The starting design is a nanobody modelled against a BetR domain-containing protein from Nocardia puris. It sits on a largely helical surface, with CDR2 making most of the contact. All structures and outcomes here are computed, and none has been tested at the bench.

Target: MIMDPIDRSTADAVLLAIRQAGQTQKAVRVAVGIPPTTWRNRVRGIRSFRAHELVRIARHLHIPPGRFLDDLVESVR

Starting nanobody: EVQLQASGGGLVQAGGSLRLSCAASRSIYSFNRMGWYRQAPGKQRELVASITFFERTKYPDSVKGRFAISRDNAENTVYLQMNSLKPEDTAVYYCNTRDSGGREFWGQGTQVTVSS

Predicted complex (target, then binder):
Amino acid sequence: MIMDPIDRSTADAVLLAIRQAGQTQKAVRVAVGIPPTTWRNRVRGIRSFRAHELVRIARHLHIPPGRFLDDLVESVR
Amino acid sequence: EVQLQASGGGLVQAGGSLRLSCAASRSIYSFNRMGWYRQAPGKQRELVASITFFERTKYPDSVKGRFAISRDNAENTVYLQMNSLKPEDTAVYYCNTRDSGGREFWGQGTQVTVSS
Repeated sequence: MIMDPIDRSTADAVLLAIRQAGQTQKAVRVAVGIPPTTWRNRVRGIRSFRAHELVRIARHLHIPPGRFLDDLVESVR
Repeated sequence: EVQLQASGGGLVQAGGSLRLSCAASRSIYSFNRMGWYRQAPGKQRELVASITFFERTKYPDSVKGRFAISRDNAENTVYLQMNSLKPEDTAVYYCNTRDSGGREFWGQGTQVTVSS
């Protein structure tokens, strides 16, 4: 088992947020300081995003820092 | 207070399409979830579609594949595209939102009538 459903859901939300912001994955990973190999594992849902990584992504994209968690809660209700 | 204005209902023949709109009085960035419900006479209100901030959608089996919810943050509006309409879809359609504090707000209904 190489992925957790929550990690997959979080990765999908991050990718969608980047697309909605009109940015590229590269621009975001560079801005928040995540190396390419680490980033690939995050967006494929292989490894969890760290809390500080999600906060930095949210701030870079100008969305509330807690929105990724809130969205996940609403999606599983 | 948040005001929601639903529009786009009407009379349509079976097999037809309608697009409902729900305009919000505040930025929809403040809402964790928006949705559409419907209520036919003598029946309980039921969920038709919901969408989260990051566009996670849910549909009951009765409409899956025929209805599509979407959001437009720039227009502060949520849409429900209804295709392949059936007489069973006849109802008053309501939009609603849930904010980050868990408070729900409801719009006025819009009548959708699907004739054979």

Numbering runs sequentially along each chain, without an antibody scheme. In CDR2, Phe54 nestles among the target's Ala13, Ala17, Ile63, Arg67, Phe68 and Asp71. That aspartate accepts hydrogen bonds from the binder's Thr52 and the backbone of Phe53 and Phe54. CDR1 lies along the target's Arg67, Asp70 and Glu74, and Arg98 of CDR3 forms a salt bridge to Glu74. Edits always refer to the binder.

## Mutant 1

With Ile28Pro, Tyr29Ile, Asn32Phe and Glu55Gly, the design ranks level with the start, which remains the current lead. Positions 29 and 32 let go of the target's Arg67, and Gly55 leaves Leu16 and Gln20. New contacts, including a salt bridge from the binder's Arg56 to Asp71, may compensate.

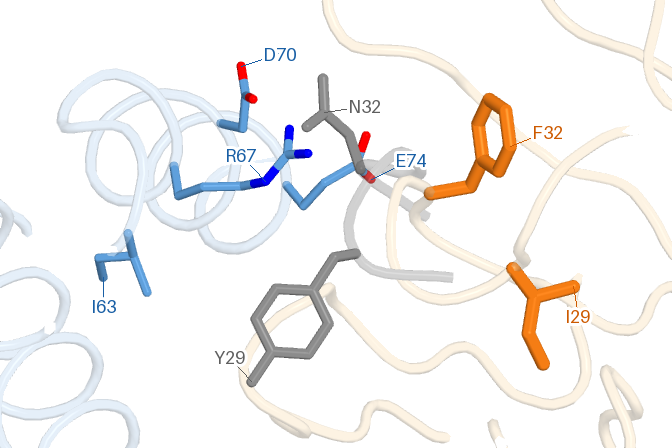
Asn32Phe and Tyr29Ile near target Arg67, Asp70 and Glu74, with old side chains gray, new ones orange and target residues blue. Throughout, dashed lines are the polar contacts of just the one model drawn; the text counts only contacts that most of the models share.

## Mutant 2

Phe54Leu ranks lower. The model no longer places the binder reliably. Leucine is still hydrophobic, but in this loop it may not replace the ring's reach from the target's Ala13 across to Ile63.

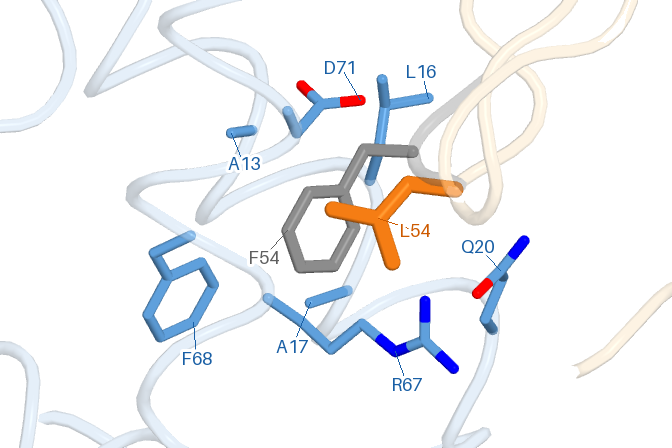
Phe54Leu among target Ala13, Ala17, Phe68 and Asp71.

## Mutant 3

Arg56Thr also ranks lower, with no dependable pose. The arginine hydrogen-bonds to the target's Ser9 backbone and rests against Asp12 and Ser75. Threonine is probably too short for that, and brings no charge to an acidic neighbourhood.

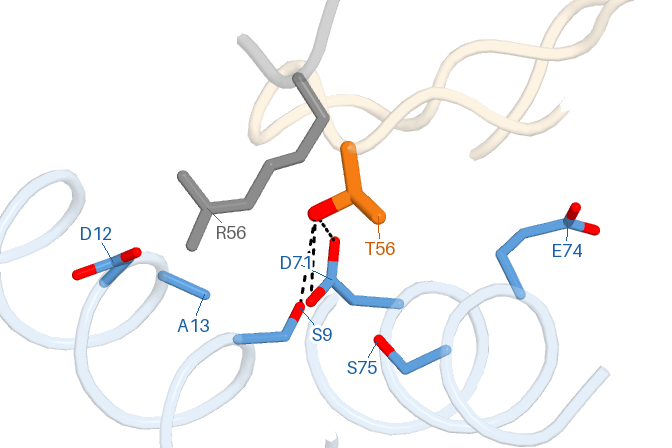
Arg56Thr near target Ser9, Asp12 and Ser75.

## Mutant 4

Combining Tyr29Thr, Phe53Ile and Phe54Gln lowers the ranking. The pose becomes uncertain. Both CDR2 rings that cover the target's Ile63 and Arg67 are gone, and polar glutamine seems ill suited to a hydrophobic patch, though no edit can be singled out.

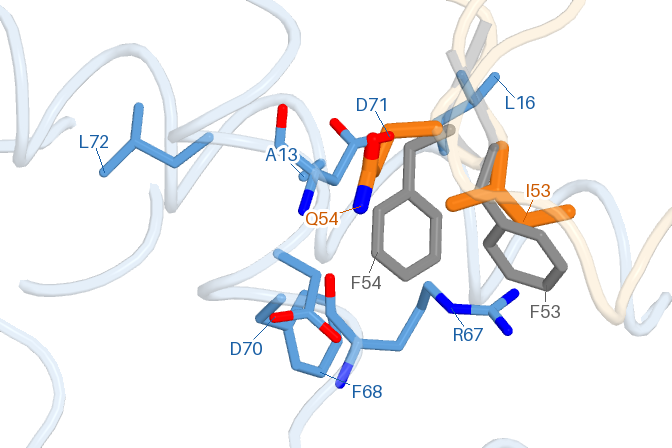
Phe54Gln and Phe53Ile, overlaid on the earlier pose, near target Ala13, Arg67 and Phe68.

## Mutant 5

Arg56Lys ranks higher and becomes the current lead. Lysine keeps the hydrogen bond to the target's Ser9 backbone and the contact with Ser75, while trading Asp12 for a salt bridge to Asp71. That charge pairing plausibly explains the gain.

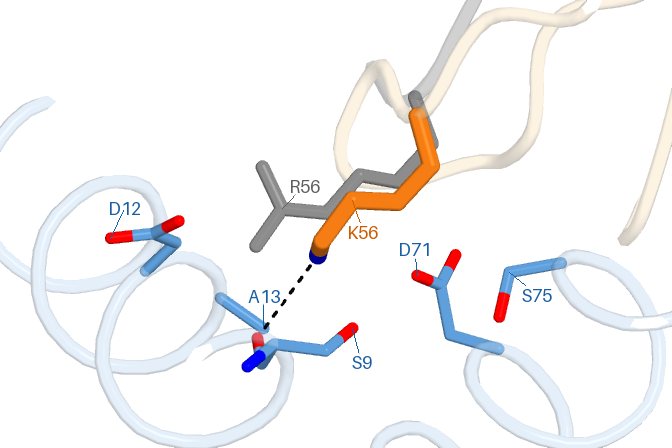
Arg56Lys near target Ser9, Asp12, Asp71 and Ser75.

## Mutant 6

Thr52Lys ranks far lower. Threonine donates a hydrogen bond to the target's Asp71 and fits against Glu74 and Ser75. Lysine's charge looks appropriate, yet no reliable pose emerges, suggesting too little room for a long side chain.

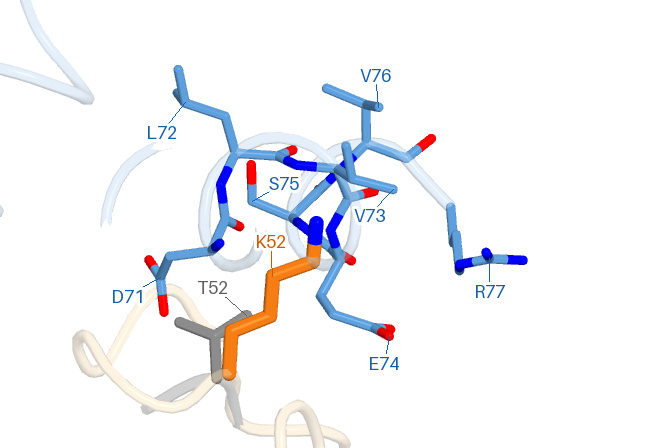
Thr52Lys, overlaid on the earlier pose, near target Asp71, Glu74 and Ser75.

## Mutant 7

Phe53Leu drops far down the ranking. The binder's placement is now unresolved. Phenylalanine lies against the target's Arg67 with its backbone bonded to Asp71, and a flat ring may support that arrangement better than leucine does.

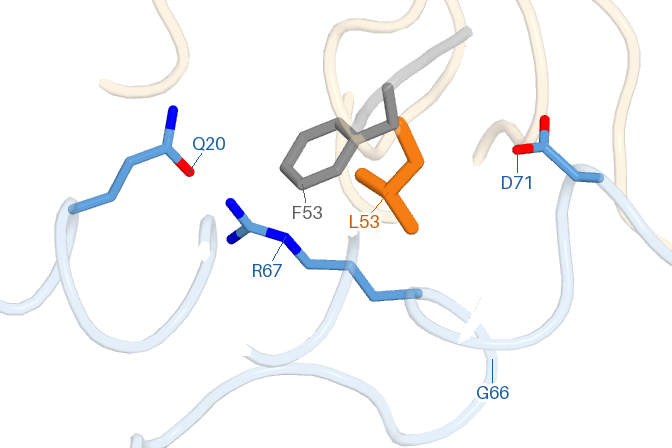
Phe53Leu beside target Arg67 and Asp71.

## Mutant 8

Ser100Arg ranks higher and is carried forward. Serine has no lasting contact, whereas arginine reaches from CDR3 to the target's Pro64 and Arg67 and forms a salt bridge with Asp70. The added contacts apparently outweigh the like charge of Arg67.

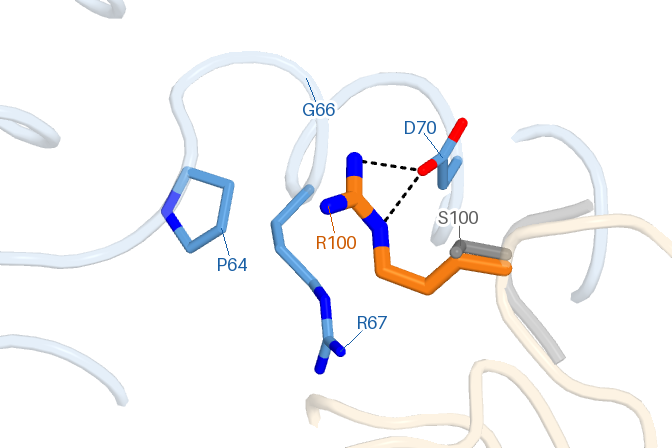
Ser100Arg near target Pro64, Arg67 and Asp70.

## Mutant 9

Together, Phe31Leu, Asn32Leu, Glu55Gly and Glu104Gln rank far lower. The leucines retain their predecessors' contacts, and position 104 stays off the target. Gly55 gives up the target's Leu16 and Gln20, while the binder's Arg100 leaves Pro64 and Arg67. Mutant 1 tolerates Gly55, so that edit alone is an unconvincing explanation.

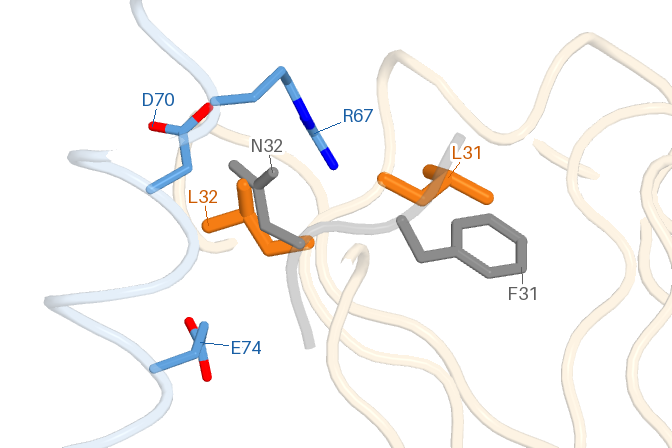
Asn32Leu and Phe31Leu near target Arg67, Asp70 and Glu74.

## Mutant 10

The set Ser30Trp, Phe31Lys and Lys56Gln ranks far lower, without a trustworthy pose. Positions 30 and 31 only graze the target's Arg67, so added bulk or positive charge may be unwelcome there. Losing the charge at 56, near the target's aspartates, could equally contribute.

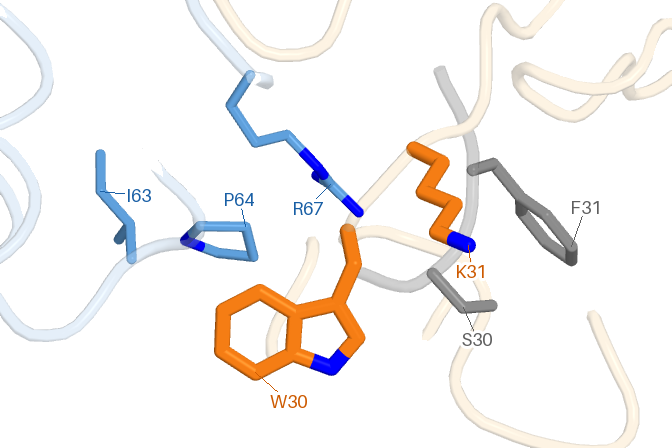
Ser30Trp and Phe31Lys, overlaid on the earlier pose, near target Ile63, Pro64 and Arg67.

## Mutant 11

Phe54Leu, now alongside Lys56 and Arg100, ranks far lower. The model again cannot settle on a pose. The ring it removes also touches the target's Leu16 in this background, and the intervening gains evidently do not cover its loss.

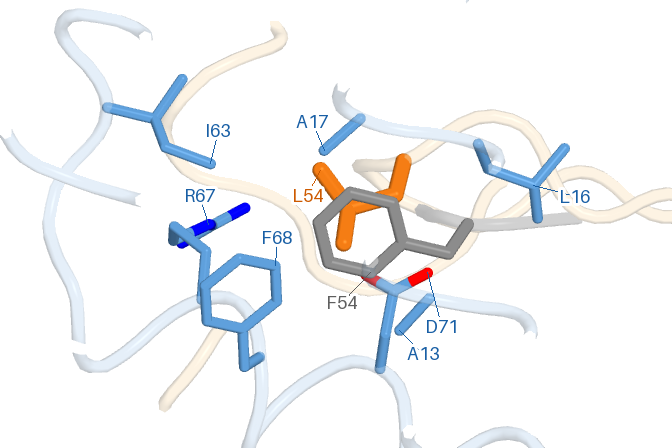
Phe54Leu among target Ala13, Leu16, Ile63 and Phe68.

## Mutant 12

Phe53Trp also falls far below the current lead. No clear placement survives. Tryptophan could in principle stack on the target's Arg67, but beside Phe54 its larger ring may crowd the loop.

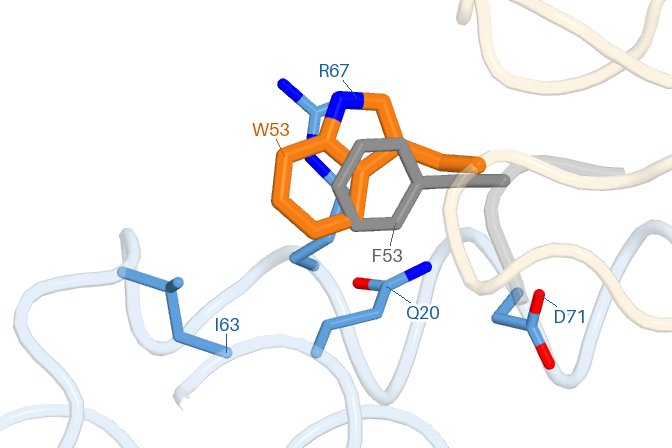
Phe53Trp near target Gln20, Ile63, Arg67 and Asp71.

## Mutant 13

Phe53Trp, Phe54Leu and Lys56Arg together rank higher and become the current lead. Trp53 covers the target's Ile63 and Arg67, which position 54 vacates. Leu54 keeps Ala13, Ala17, Phe68 and Asp71, and its backbone now bonds to Gln20. The restored Arg56 forms salt bridges with both Asp12 and Asp71.

Trp53 and Leu54 each rank lower alone, so the larger and smaller residues seem to complement each other, although the arginine's share is not isolated.

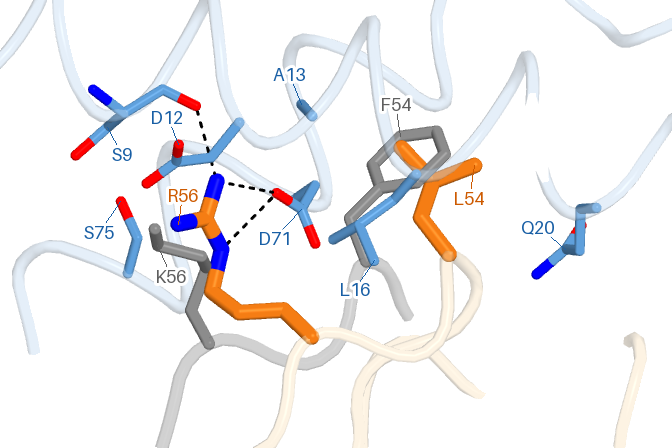
Phe54Leu and Lys56Arg near target Asp12, Ala13, Gln20 and Asp71.

## Mutant 14

With Phe31Arg, Asn32Ser, Leu54Asp and Arg100Ser, the ranking is far lower. The pose is indeterminate. Aspartate would put a charge against the target's Ala13, Ala17 and Phe68, close to acidic Asp71, and the salt bridge from Arg100 to Asp70 is removed. Either could hurt, as could the CDR1 edits.

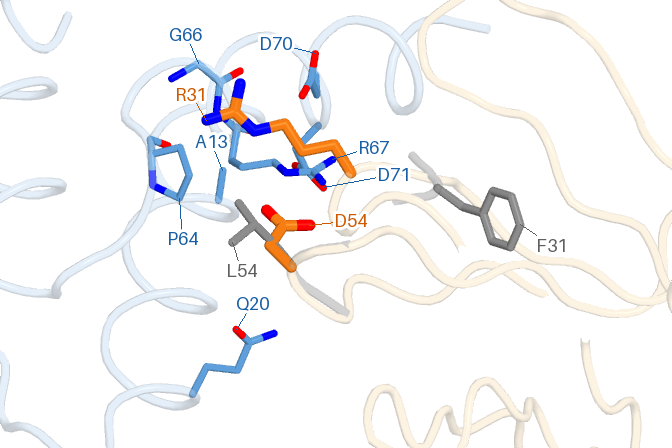
Leu54Asp and Phe31Arg, overlaid on the earlier pose, near target Ala13, Arg67 and Asp71.

## Mutant 15

Ser30Gln, Phe31Gln, Arg33Phe and Glu55Asp rank higher as a group, and all are kept. Gln30 hydrogen-bonds to the target's Arg67 through side chain and backbone, as the binder's Tyr29 releases it. Asp55 hydrogen-bonds to Gln20, which glutamate merely touched. Gln31 still brushes Arg67, and Phe33 still rests on Glu74. The new bonds may explain the gain, despite the binder's Lys58 losing its bond to Arg77.

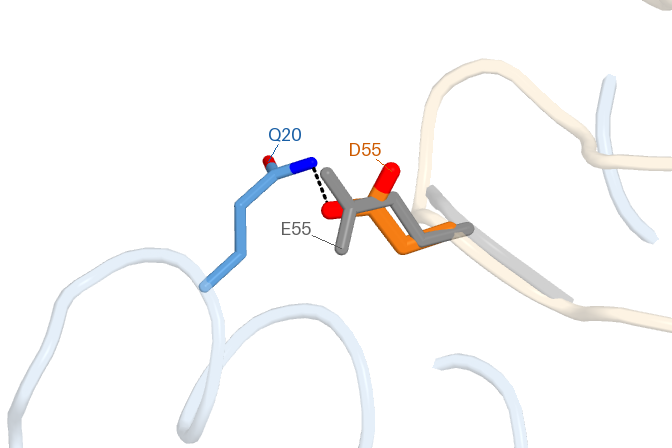
Glu55Asp beside target Gln20.

## Mutant 16

Tyr29Phe, Asn32Pro, Phe33Leu and Trp53Ile leave the ranking essentially unchanged, so the current lead stays. Proline forfeits hydrogen bonds to the target's Asp70 and Glu74. Ile53 loses Ile63 but keeps Arg67 and the backbone bond to Gln20, while the binder's Leu54 picks up Arg67. Such repacking may offset the losses; an aromatic at 53 is evidently optional in this setting.

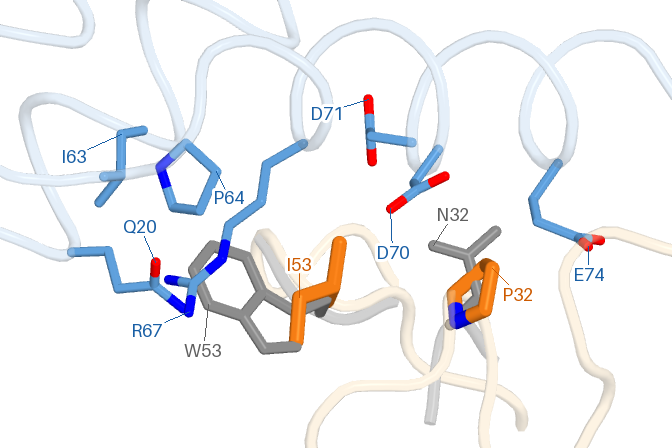
Trp53Ile and Asn32Pro near target Gln20, Ile63, Arg67 and Asp70.

## Mutant 17

Trp53Phe, Leu54Phe, Asp55Glu and Arg100Ser, all returns to starting residues, rank far lower. CDR2 regains its backbone bonds to the target's Asp71, and Phe54 its broad contact. However, positions 53 and 55 lose their bonds to Gln20, the binder's Gln30 releases Arg67, and the Asp70 salt bridge disappears. Those losses appear to outweigh the recovered packing.

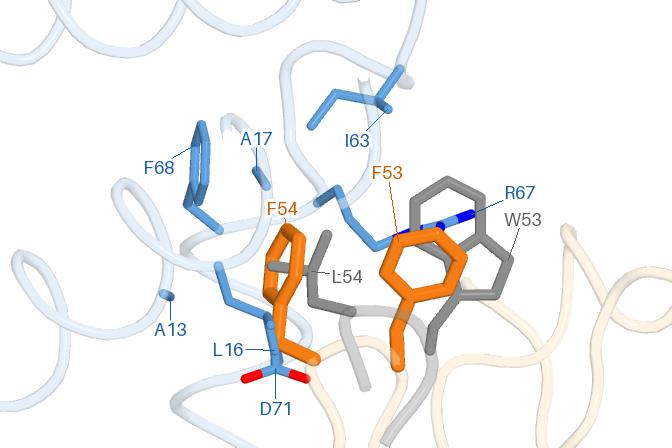
Leu54Phe and Trp53Phe among target Ala13, Ile63, Arg67 and Phe68.

## What the target wants

The best design is mutant 15, which ranks far above the start and has a confidently predicted interface. It carries Ser30Gln, Phe31Gln, Arg33Phe, Phe53Trp, Phe54Leu, Glu55Asp and Ser100Arg.

Final nanobody: EVQLQASGGGLVQAGGSLRLSCAASRSIYQQNFMGWYRQAPGKQRELVASITWLDRTKYPDSVKGRFAISRDNAENTVYLQMNSLKPEDTAVYYCNTRDRGGREFWGQGTQVTVSS

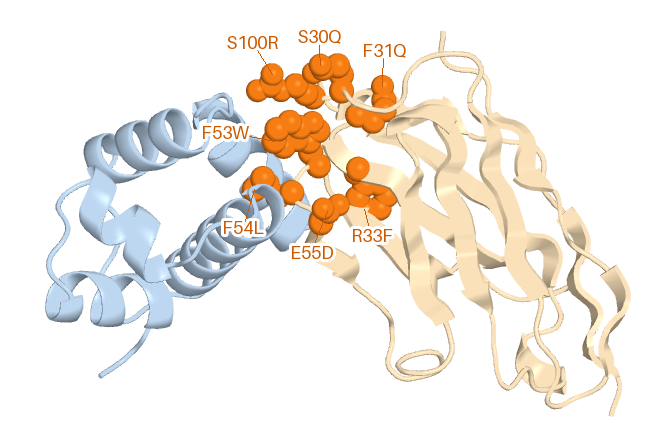
The final complex, with the target pale blue, the binder pale orange and side chains that differ from the start as orange spheres.

The predictions favor a hydrophobic pair at binder positions 53 and 54, covering the target's Ala13, Ala17, Ile63, Arg67 and Phe68. Trp53 with Leu54 features in the best design, and the two are best chosen together.

Around that core, they favor small, hydrogen-bonding Thr52 against the target's Asp71 and a long, positive residue at 56 near Asp12 and Asp71. Arg100 pairs with the target's Asp70, and Arg98, never varied, with Glu74. Gln30 and Asp55 offer hydrogen bonds to Arg67 and Gln20, though their support comes only from a combined mutant.

The predictions argue against lysine at 52, a short neutral residue at 56, and swapping either starting phenylalanine at 53 or 54 on its own. Polar or charged residues at 54 also look unpromising, though they appear only alongside other edits.